Scientist: The target is a GrpE protein homolog from Bacillariophyta: MLDALDNFDRAFGSVEAESDFEKEVEAKYKAAYDLILETFKKLGVEQVETVGVEFDYEFHQAVMQKPSEEYEEGIVCEELAKGFKLNDQLIRAAMVVVAV

The starting antibody Fv, numbered sequentially along each chain, is: VH: EVQLQESGPSLVKPSQTLSLTCSVTGDSISRDLWSWIRKFPGNKLEYMGYILSEIEPYYHPSLKSRISITRDTSKNQYYLQLNSVTTEDTATYYCARISDDYWGQGTSVTVSS VL: DIVLTQSPATLSVTPGDSVSLSCRASQSVLFFLHWYQQKSHESPRLLIKYAKKLNSGIPSRFSGSGSGTDFTLSINSVETEDFGMYFCQQLLDPHKTFGGGTKLEIK

The two are predicted to dock like this:
């Protein structure tokens, strides 16, 4: 399930649909993606908060850091992969970029 | 439980290419950050680089011209290639997912004529 | 590049002593610093993550402190299984640089 979400996130982030056919395909993938997230929500699985929050080593893995005009030092400025938790127990850490 | 195991030659001649395999069980290598680290004689550790999903691999600048880290998700393996080795590349090589402290047992590689 | 300087290089102690190991970064790494133990013929073992967080399964006699450029690993009442090498690692940038290590040995 999580691997499927990662594949969807990569596809959405790397492709801009230009034709009517490509837009239709993207919409079908989005619908499947939303269904997976809704199923997680029904099971009590929550996404780890990322962009705009202070880096939290319990829930985040810092892959890299970048200068940011928008965020203060130590604040997550980008999400590279989604994290998930169940009842405040970590399932998978979010992979993030931290502002410096 | 995640397990990593290094495999490859224990002896390589100078100027040749060192090729190592990390076999992973218990989780998929298609996500997360997967590293190569080496320990030199004299107990000095060097972080060599990582591979992460579809993002370009990271390589330590001192190795950038000689190193390649690749993967084969169908075999659940990832690889280290280090070209043009010298005796200074003699070390114990580890594969690792350092974020949650999973390491292989290490493989000793000697570069010698 | 970020350089981590560990001191002392070698620390000779008797079991029961309490010790502190230093790691100093050439520039701030915030709290992105890990501490590892490596015994002879073993892989590294993560002791402390993000400067202060005790890793699961690590005895409470280990603790970490510091932020920015100055970090300390403390071992309260050293036990015989604690002898070996100790390394700090910065994780602020992709270099993920290790310090040069401190050898903890029996006096």
């Amino acid at each position: 399930m999580l691997d499927a979400l990662d594949n969807f996130d990569r596809a959405f982030g790397s492709v801009e649909a230009e034709s009517d056919f490509e837009k239709e395909v993207e919409a079908k993938y989005k619908a499947a993606y939303d269904l997976i997230l809704e199923t997680f929500k029904k099971l009590g699985v929550e996404q780890v908060e990322t962009v705009g929050v202070e880096f939290d080593y319990e829930f985040h893995q810092a892959v890299m850091q970048k200068p940011s005009e928008e965020y203060e030092e130590g604040i997550v400025c980008e999400e590279l992969a989604k994290g998930f938790k169940l009842n405040d127990q970590l399932i998978r850490a979010a992979m993030v970029v931290v502002a410096v | 439980e995640v397990q990593l195991q290094e495999s490859g030659p224990s002896l390589v001649k100078p100027s040749q290419t060192l090729s190592l395999t990390c076999s992973v069980t218990g989780d998929s290598i298609s996500r997360d950050l997967w590293s190569w680290i080496r320990k030199f004689p004299g107990n000095k550790l060097e972080y060599m680089g990582y591979i992460l999903s579809e993002i370009e691999p990271y390589y330590h600048p001192s190795l950038k011209s000689r190193i390649s880290i690749t993967r084969d998700t169908s075999k659940n393996q990832y690889y280290l290639q280090l070209n043009s080795v010298t005796t200074e590349d003699t070390a114990t090589y580890y594969c690792a997912r350092i974020s949650d402290d999973y390491w292989g047992q290490g493989t000793s590689v000697t570069v010698s004529s | 590049d970020i350089v981590l300087t560990q001191s002392p290089a070698t620390l000779s102690v008797t079991p029961g002593d309490s010790v502190s190991l230093s790691c100093r970064a050439s520039q701030s790494v915030l709290f992105f610093l890990h501490w590892y133990q490596q015994k002879s013929h073993e892989s590294p073992r993560l002791l402390i993550k993000y400067a202060k967080k005790l890793n699961s399964g690590i005895p409470s006699r280990f603790s970490g402190s510091g932020s920015g450029t100055d970090f300390t690993l403390s071992i309260n009442s050293v036990e015989t299984e604690d002898f070996g090498m100790y390394f700090c690692q910065q994780l602020l940038d992709p270099h993920k640089t290790f310090g040069g290590g401190t050898k903890l040995e029996i006096k």

Colleague: Every structure and binding effect here comes from prediction, not from laboratory measurement.

Scientist: Round one makes VH S28F and S99V with VL L30V and F31Y. S28 has no steady contact, S99 hydrogen-bonds to target Q61, and L30 and F31 lie against target E73 and F55, respectively. Does the variant outperform the starting design?

Colleague: No, they are predicted to bind alike, so the start remains the incumbent. VH F28 reaches target D3, but VH V99 loses the hydrogen bond and VL Y31 only grazes target F55. Gains and losses may cancel.

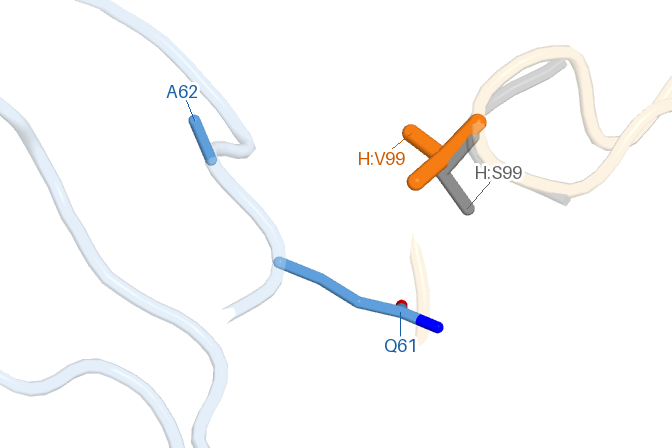
VH S99V near target Q61 and A62, with the old binder overlaid on the new pose; the old side chain is gray, the new one orange and the target blue. Only one of the repeated predictions is pictured each time, with dashes for its possible hydrogen bonds; the description keeps to bonds found in a majority of the models.

Scientist: Next are VL K53H and L91I. K53 rests on target Y57 and salt-bridges E58, while L91 brushes target A62 and Q65. Would you expect these to loosen the hold?

Colleague: No, the modelled hold tightens, and both are kept. VL H53 gives up the salt bridge but adds a hydrogen bond to target Y57, and VL I91 makes a backbone hydrogen bond to target Q65. Either could be responsible.

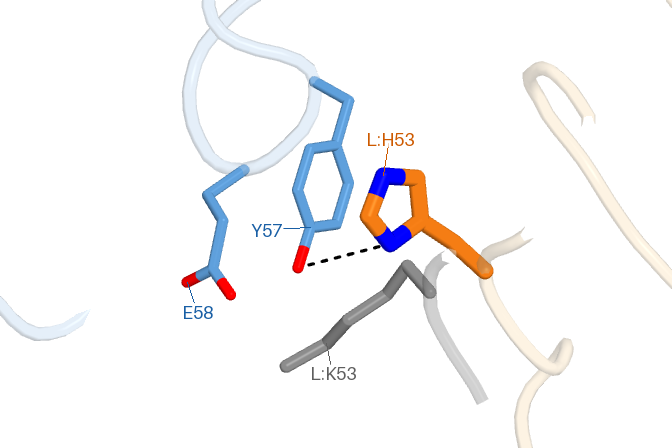
VL K53H beside target Y57 and E58.

Scientist: VH R31 sits near target R92, a like charge, and VH D32 lies on target M95. With R31S and D32G, is binding weaker than the incumbent's?

Colleague: No, it is predicted to be about as good, and the incumbent stays. VH S31 hydrogen-bonds to target D3, while VH G32 nearly loses target M95. Relieved repulsion may offset lost packing.

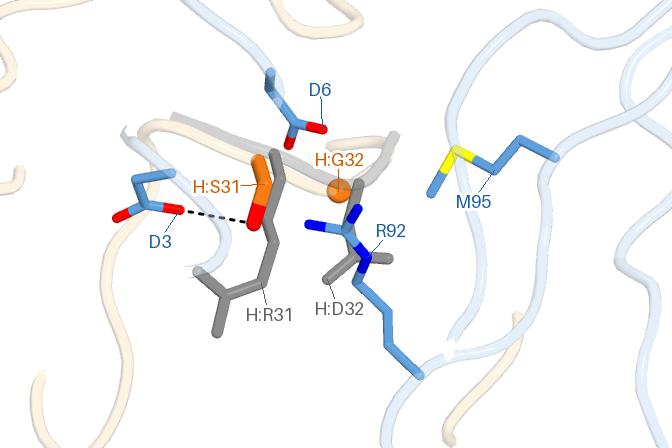
VH R31S and D32G near target D3, D6, R92 and M95, with the old binder overlaid on the new pose.

Scientist: What are VH D32Y, Y50P and S53G likely to do? D32 contacts target M95, Y50 skims target M64, and S53 has no regular partner.

Colleague: Likely diminish binding, so they are dropped. No reliable pose emerges to explain it, though proline and glycine could unsettle CDR-H2.

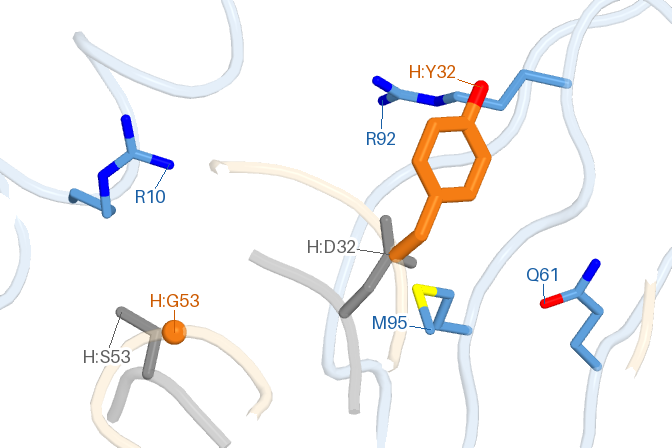
VH D32Y and S53G with target R10, Q61, R92 and M95.

Scientist: Take VH S30T with VL L92R and K96R. S30 has no steady contact, L92 sits on target V100, and K96 hydrogen-bonds to target V63's backbone. Does this beat the incumbent?

Colleague: Yes, predicted binding improves, and all three carry forward. VL R92 keeps target V100 and pairs backbone to backbone with target Q65. VL R96 preserves its bond, and VH T30 grazes target R10. VH Y50 and L52 gain packing on target V63 and L80, although VH S99 loses its hydrogen bond. Better seating along the target's exposed backbone may explain the gain.

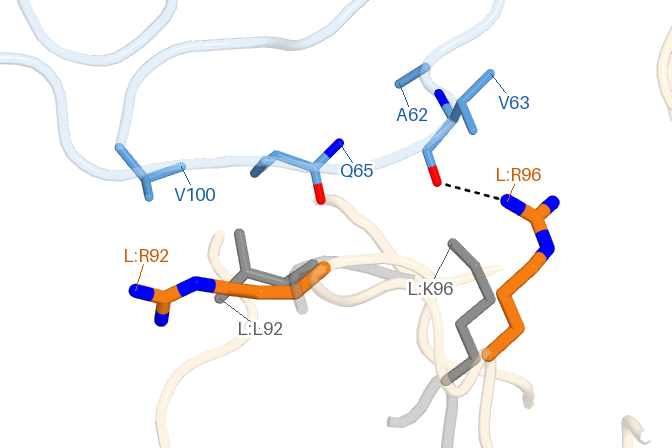
VL L92R and K96R with target A62, V63, Q65 and V100.

Scientist: Would VL F32S, Y50F and R96L loosen the grip? F32 contacts target A62, Q65 and V98. Y50 lies against target F55, Y57 and A62, bonding to A62's backbone, and R96 bonds to target V63's backbone.

Colleague: Yes, it loosens greatly in the prediction, with no trustworthy pose, so the incumbent stands. Removing an aromatic ring and the side-chain donors to the target's backbone together probably costs too much.

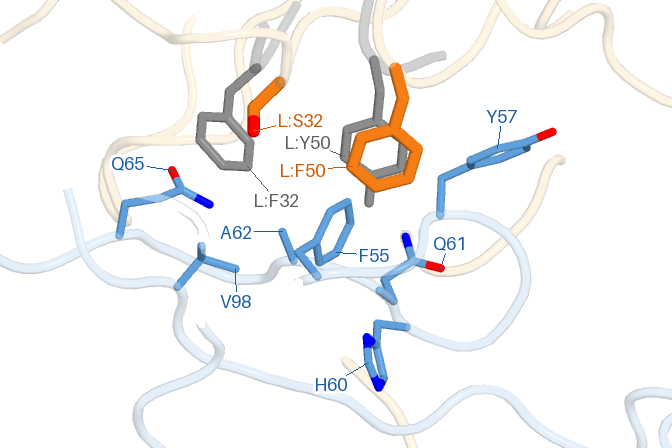
VL Y50F and F32S, overlaid on the earlier pose, near target F55, Y57, A62, Q65 and V98.

Scientist: Now VH S28P and R31K with VL Y50L. S28 has no steady partner, R31 leans on target R92, and Y50 has those same contacts. Does this bind less well?

Colleague: Yes, far less well by prediction, and it is discarded. Again the pose is unresolved. Losing VL Y50's ring and hydroxyl is a plausible cause, but the proline could also distort CDR-H1.

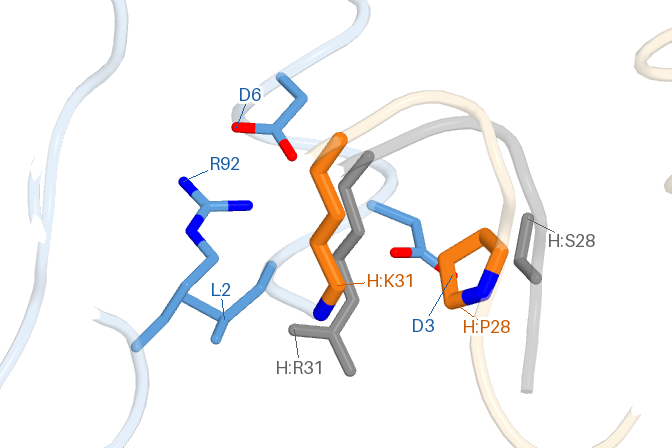
VH R31K and S28P near target L2, D3, D6 and R92.

Scientist: What about VH R31D and D32M with VL L30H and F32H? R31 touches target R92, D32 target M95, L30 target E73 and V100, and F32 target A62, Q65 and V98.

Colleague: They likely diminish binding sharply, and none is kept. VH M32 packs against target R92 and M95, and VL H30 and H32 hydrogen-bond to target E73 and Q65. However, VH D31 sits beside the like-charged target D6, and VL H32 loses target A62 and V98. The new bonds apparently cannot repay that repulsion and lost hydrophobic packing.

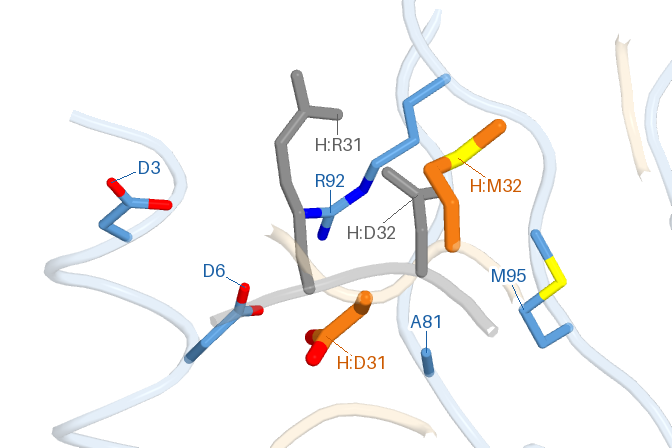
VH R31D and D32M among target D3, D6, A81, R92 and M95.

Scientist: Does VH L33I, I55N and S99Q with VL Y50F outperform the incumbent? L33, I55 and S99 rest on target V63, L80 and Q61, respectively, and Y50 still bonds to target A62's backbone.

Colleague: No, it is predicted to underperform and is set aside. VH I33 keeps its contact, and VH Q99 bonds to target A62's backbone. VL F50 retains target F55 and Y57 but, lacking the hydroxyl, loses that backbone bond. VH N55 and L52 both leave target L80. Every variant replacing VL Y50 fares worse, suggesting it matters, though it never changes alone.

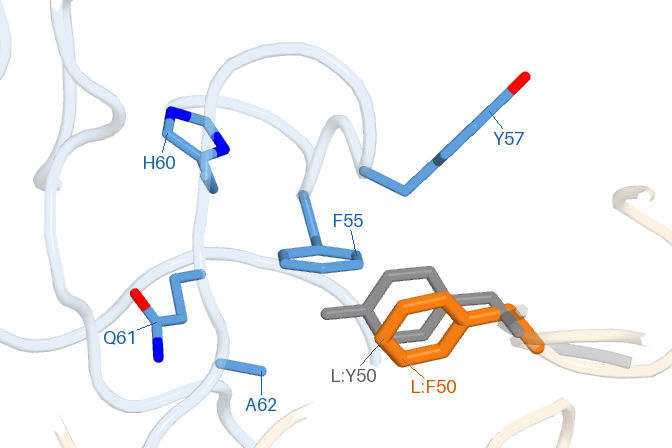
VL Y50F with target F55, Y57, H60, Q61 and A62.

Scientist: VL F31 lies on target F55, VL I91 skims target A62 through Q65, and VL D93 grazes target Q65. Would F31Y, I91L and D93L loosen the hold?

Colleague: Yes, the computed hold loosens, so the incumbent remains. VL Y31 and L93 contact much the same residues, and VL L91 gains a backbone hydrogen bond to target Q65. The contacts don't explain the decline.

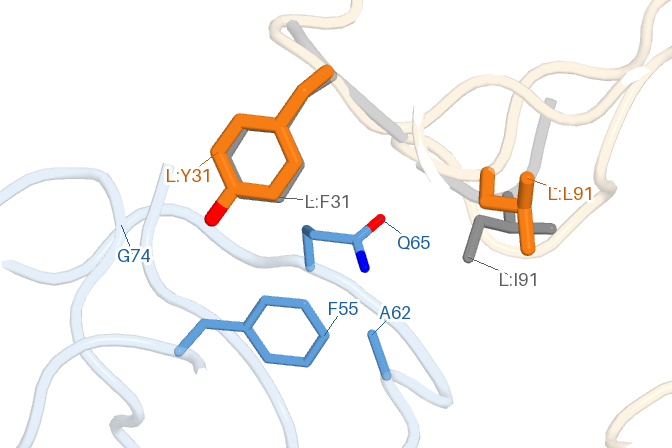
VL I91L and F31Y near target F55, A62, Q65 and G74.

Scientist: Consider VH T30D, R31K, D32E and Y50I. The old residues brush target R10 and lie against target R92, M95 and V63, respectively. Is binding weaker?

Colleague: No, it is modelled as about equal, and nothing is adopted. VH D30 and K31 form salt bridges with target R10 and D3, but VH E32 only grazes target M95 and VH I50 loses its contact. Exposed salt bridges compete with water and may merely balance the lost packing.

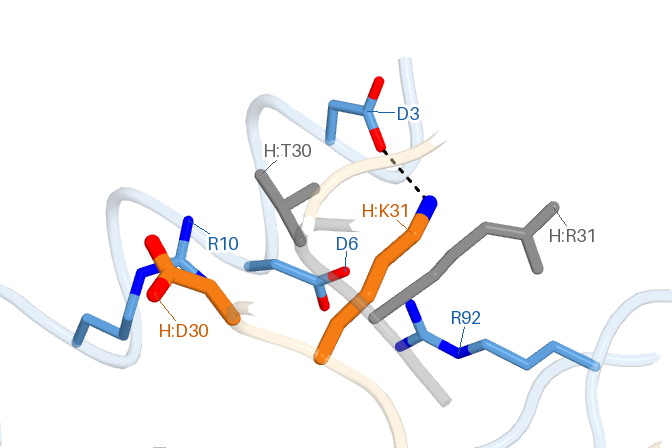
VH R31K and T30D with target D3, D6, R10 and R92.

Scientist: What are VH I98E and S99G with VL L30S and D93S likely to do? I98 has no steady contact, S99 touches target Q61, L30 touches target E73 and V100, and D93 grazes target Q65.

Colleague: Likely enhance binding, making this the incumbent. VH E98 forms a backbone hydrogen bond to target Q61, while the other new residues make only glancing contact. VH L52 gains packing on target M95, and VL I91 and R92 on target A62 and Q65. Smaller side chains may let their neighbors settle closer.

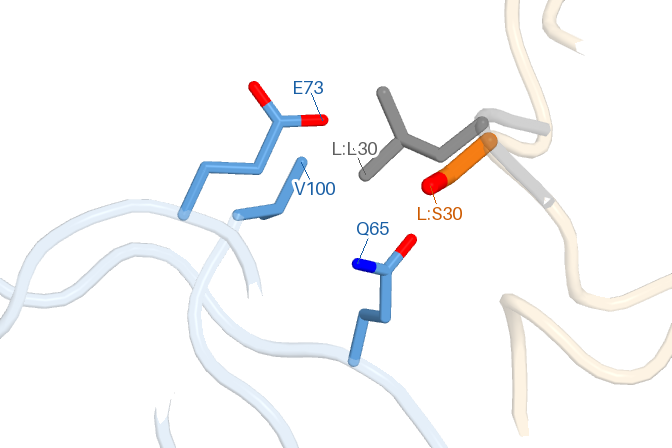
VL L30S near target Q65, E73 and V100.

Scientist: VH I29, E56 and D100 all lack steady target contacts. Does a variant with I29V, E56L and D100L come out ahead?

Colleague: No, its predicted binding is far worse, and it is dropped. The replacements make no steady contacts either, so the cause may be indirect, through loop shape or lost negative charge.

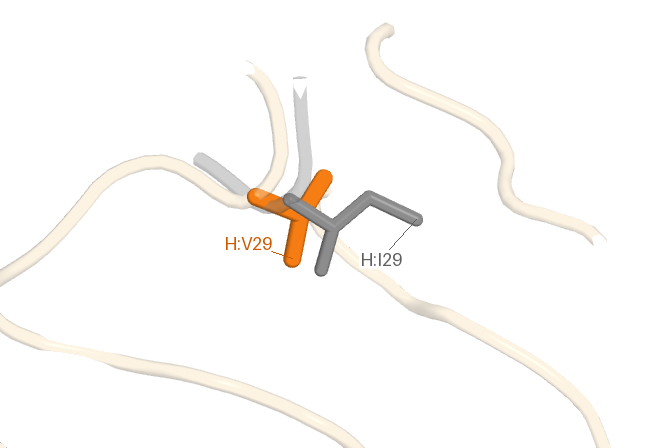
VH I29V, with no target residue close enough to draw.

Scientist: Would VH R31S with E56L loosen the hold? R31 now lies against target R92 and bonds to target A93's backbone, while E56 has no steady partner.

Colleague: Yes, the expected hold is much looser, so the incumbent stays. VH S31 bonds to target D6 instead, VH L56 still finds no partner, and VH E54 loses its salt bridge with target R10. E56L features in both this drop and the previous one, making it a suspect. R31S appears tolerable in round three, but in a different background.

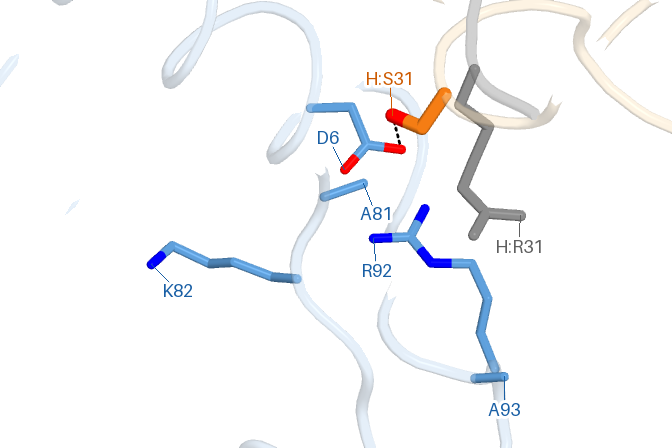
VH R31S among target D6, A81, K82, R92 and A93.

Scientist: VH D32 now just brushes target M95, and VH E98 has its backbone bond to target Q61. With D32I and E98D, does the antibody bind less well?

Colleague: Yes, far less well in the prediction, and neither is kept. VH D98 retains the bond and VH I32 reaches target L80, but VH L52 loses target M95. With other contacts gained too, the size of the drop is unexplained.

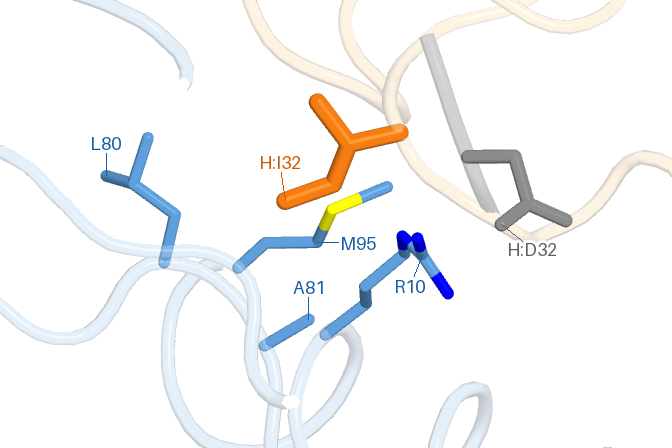
VH D32I near target R10, L80, A81 and M95.

Scientist: Which design is best overall?

Colleague: Round twelve's, carrying VH S30T, I98E and S99G with VL L30S, K53H, L91I, L92R, D93S and K96R. It is predicted to bind far better than the start, with moderate confidence in the interface: VH: EVQLQESGPSLVKPSQTLSLTCSVTGDSITRDLWSWIRKFPGNKLEYMGYILSEIEPYYHPSLKSRISITRDTSKNQYYLQLNSVTTEDTATYYCAREGDDYWGQGTSVTVSS VL: DIVLTQSPATLSVTPGDSVSLSCRASQSVSFFLHWYQQKSHESPRLLIKYAKHLNSGIPSRFSGSGSGTDFTLSINSVETEDFGMYFCQQIRSPHRTFGGGTKLEIK

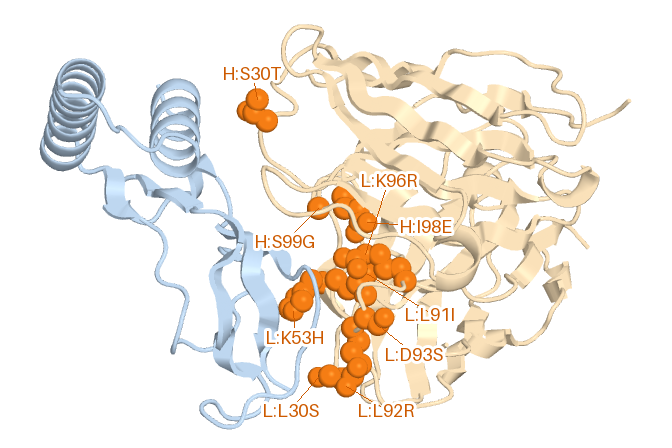
The final complex, with the target pale blue, the binder pale orange and side chains that differ from the start as orange spheres.

Scientist: What does this target want from a binder?

Colleague: The predictions favor hydrogen bonds along target Q61 to Q65, from VH E98 and VL Y50, R92 and R96, with VL I91 and P94 packed alongside. They favor aromatic rings at VL 32, 50 and 53 over the patch of target F55, Y57, A62 and V98, and aliphatic side chains at VH 33, 52 and 55 against target V63, L80 and M95. Acidic VH E54 suits target R10, and small residues fit at VH 99 and VL 30 and 93.

They disfavor variants that replace VL F32 or Y50, put an acid at VH 31 beside target D6, place large hydrophobic residues at VH 32, or swap VH E56 for leucine. Extra polar contacts tend not to help when hydrophobic packing is sacrificed. Since mutations always come in groups, each single-position preference remains an inference.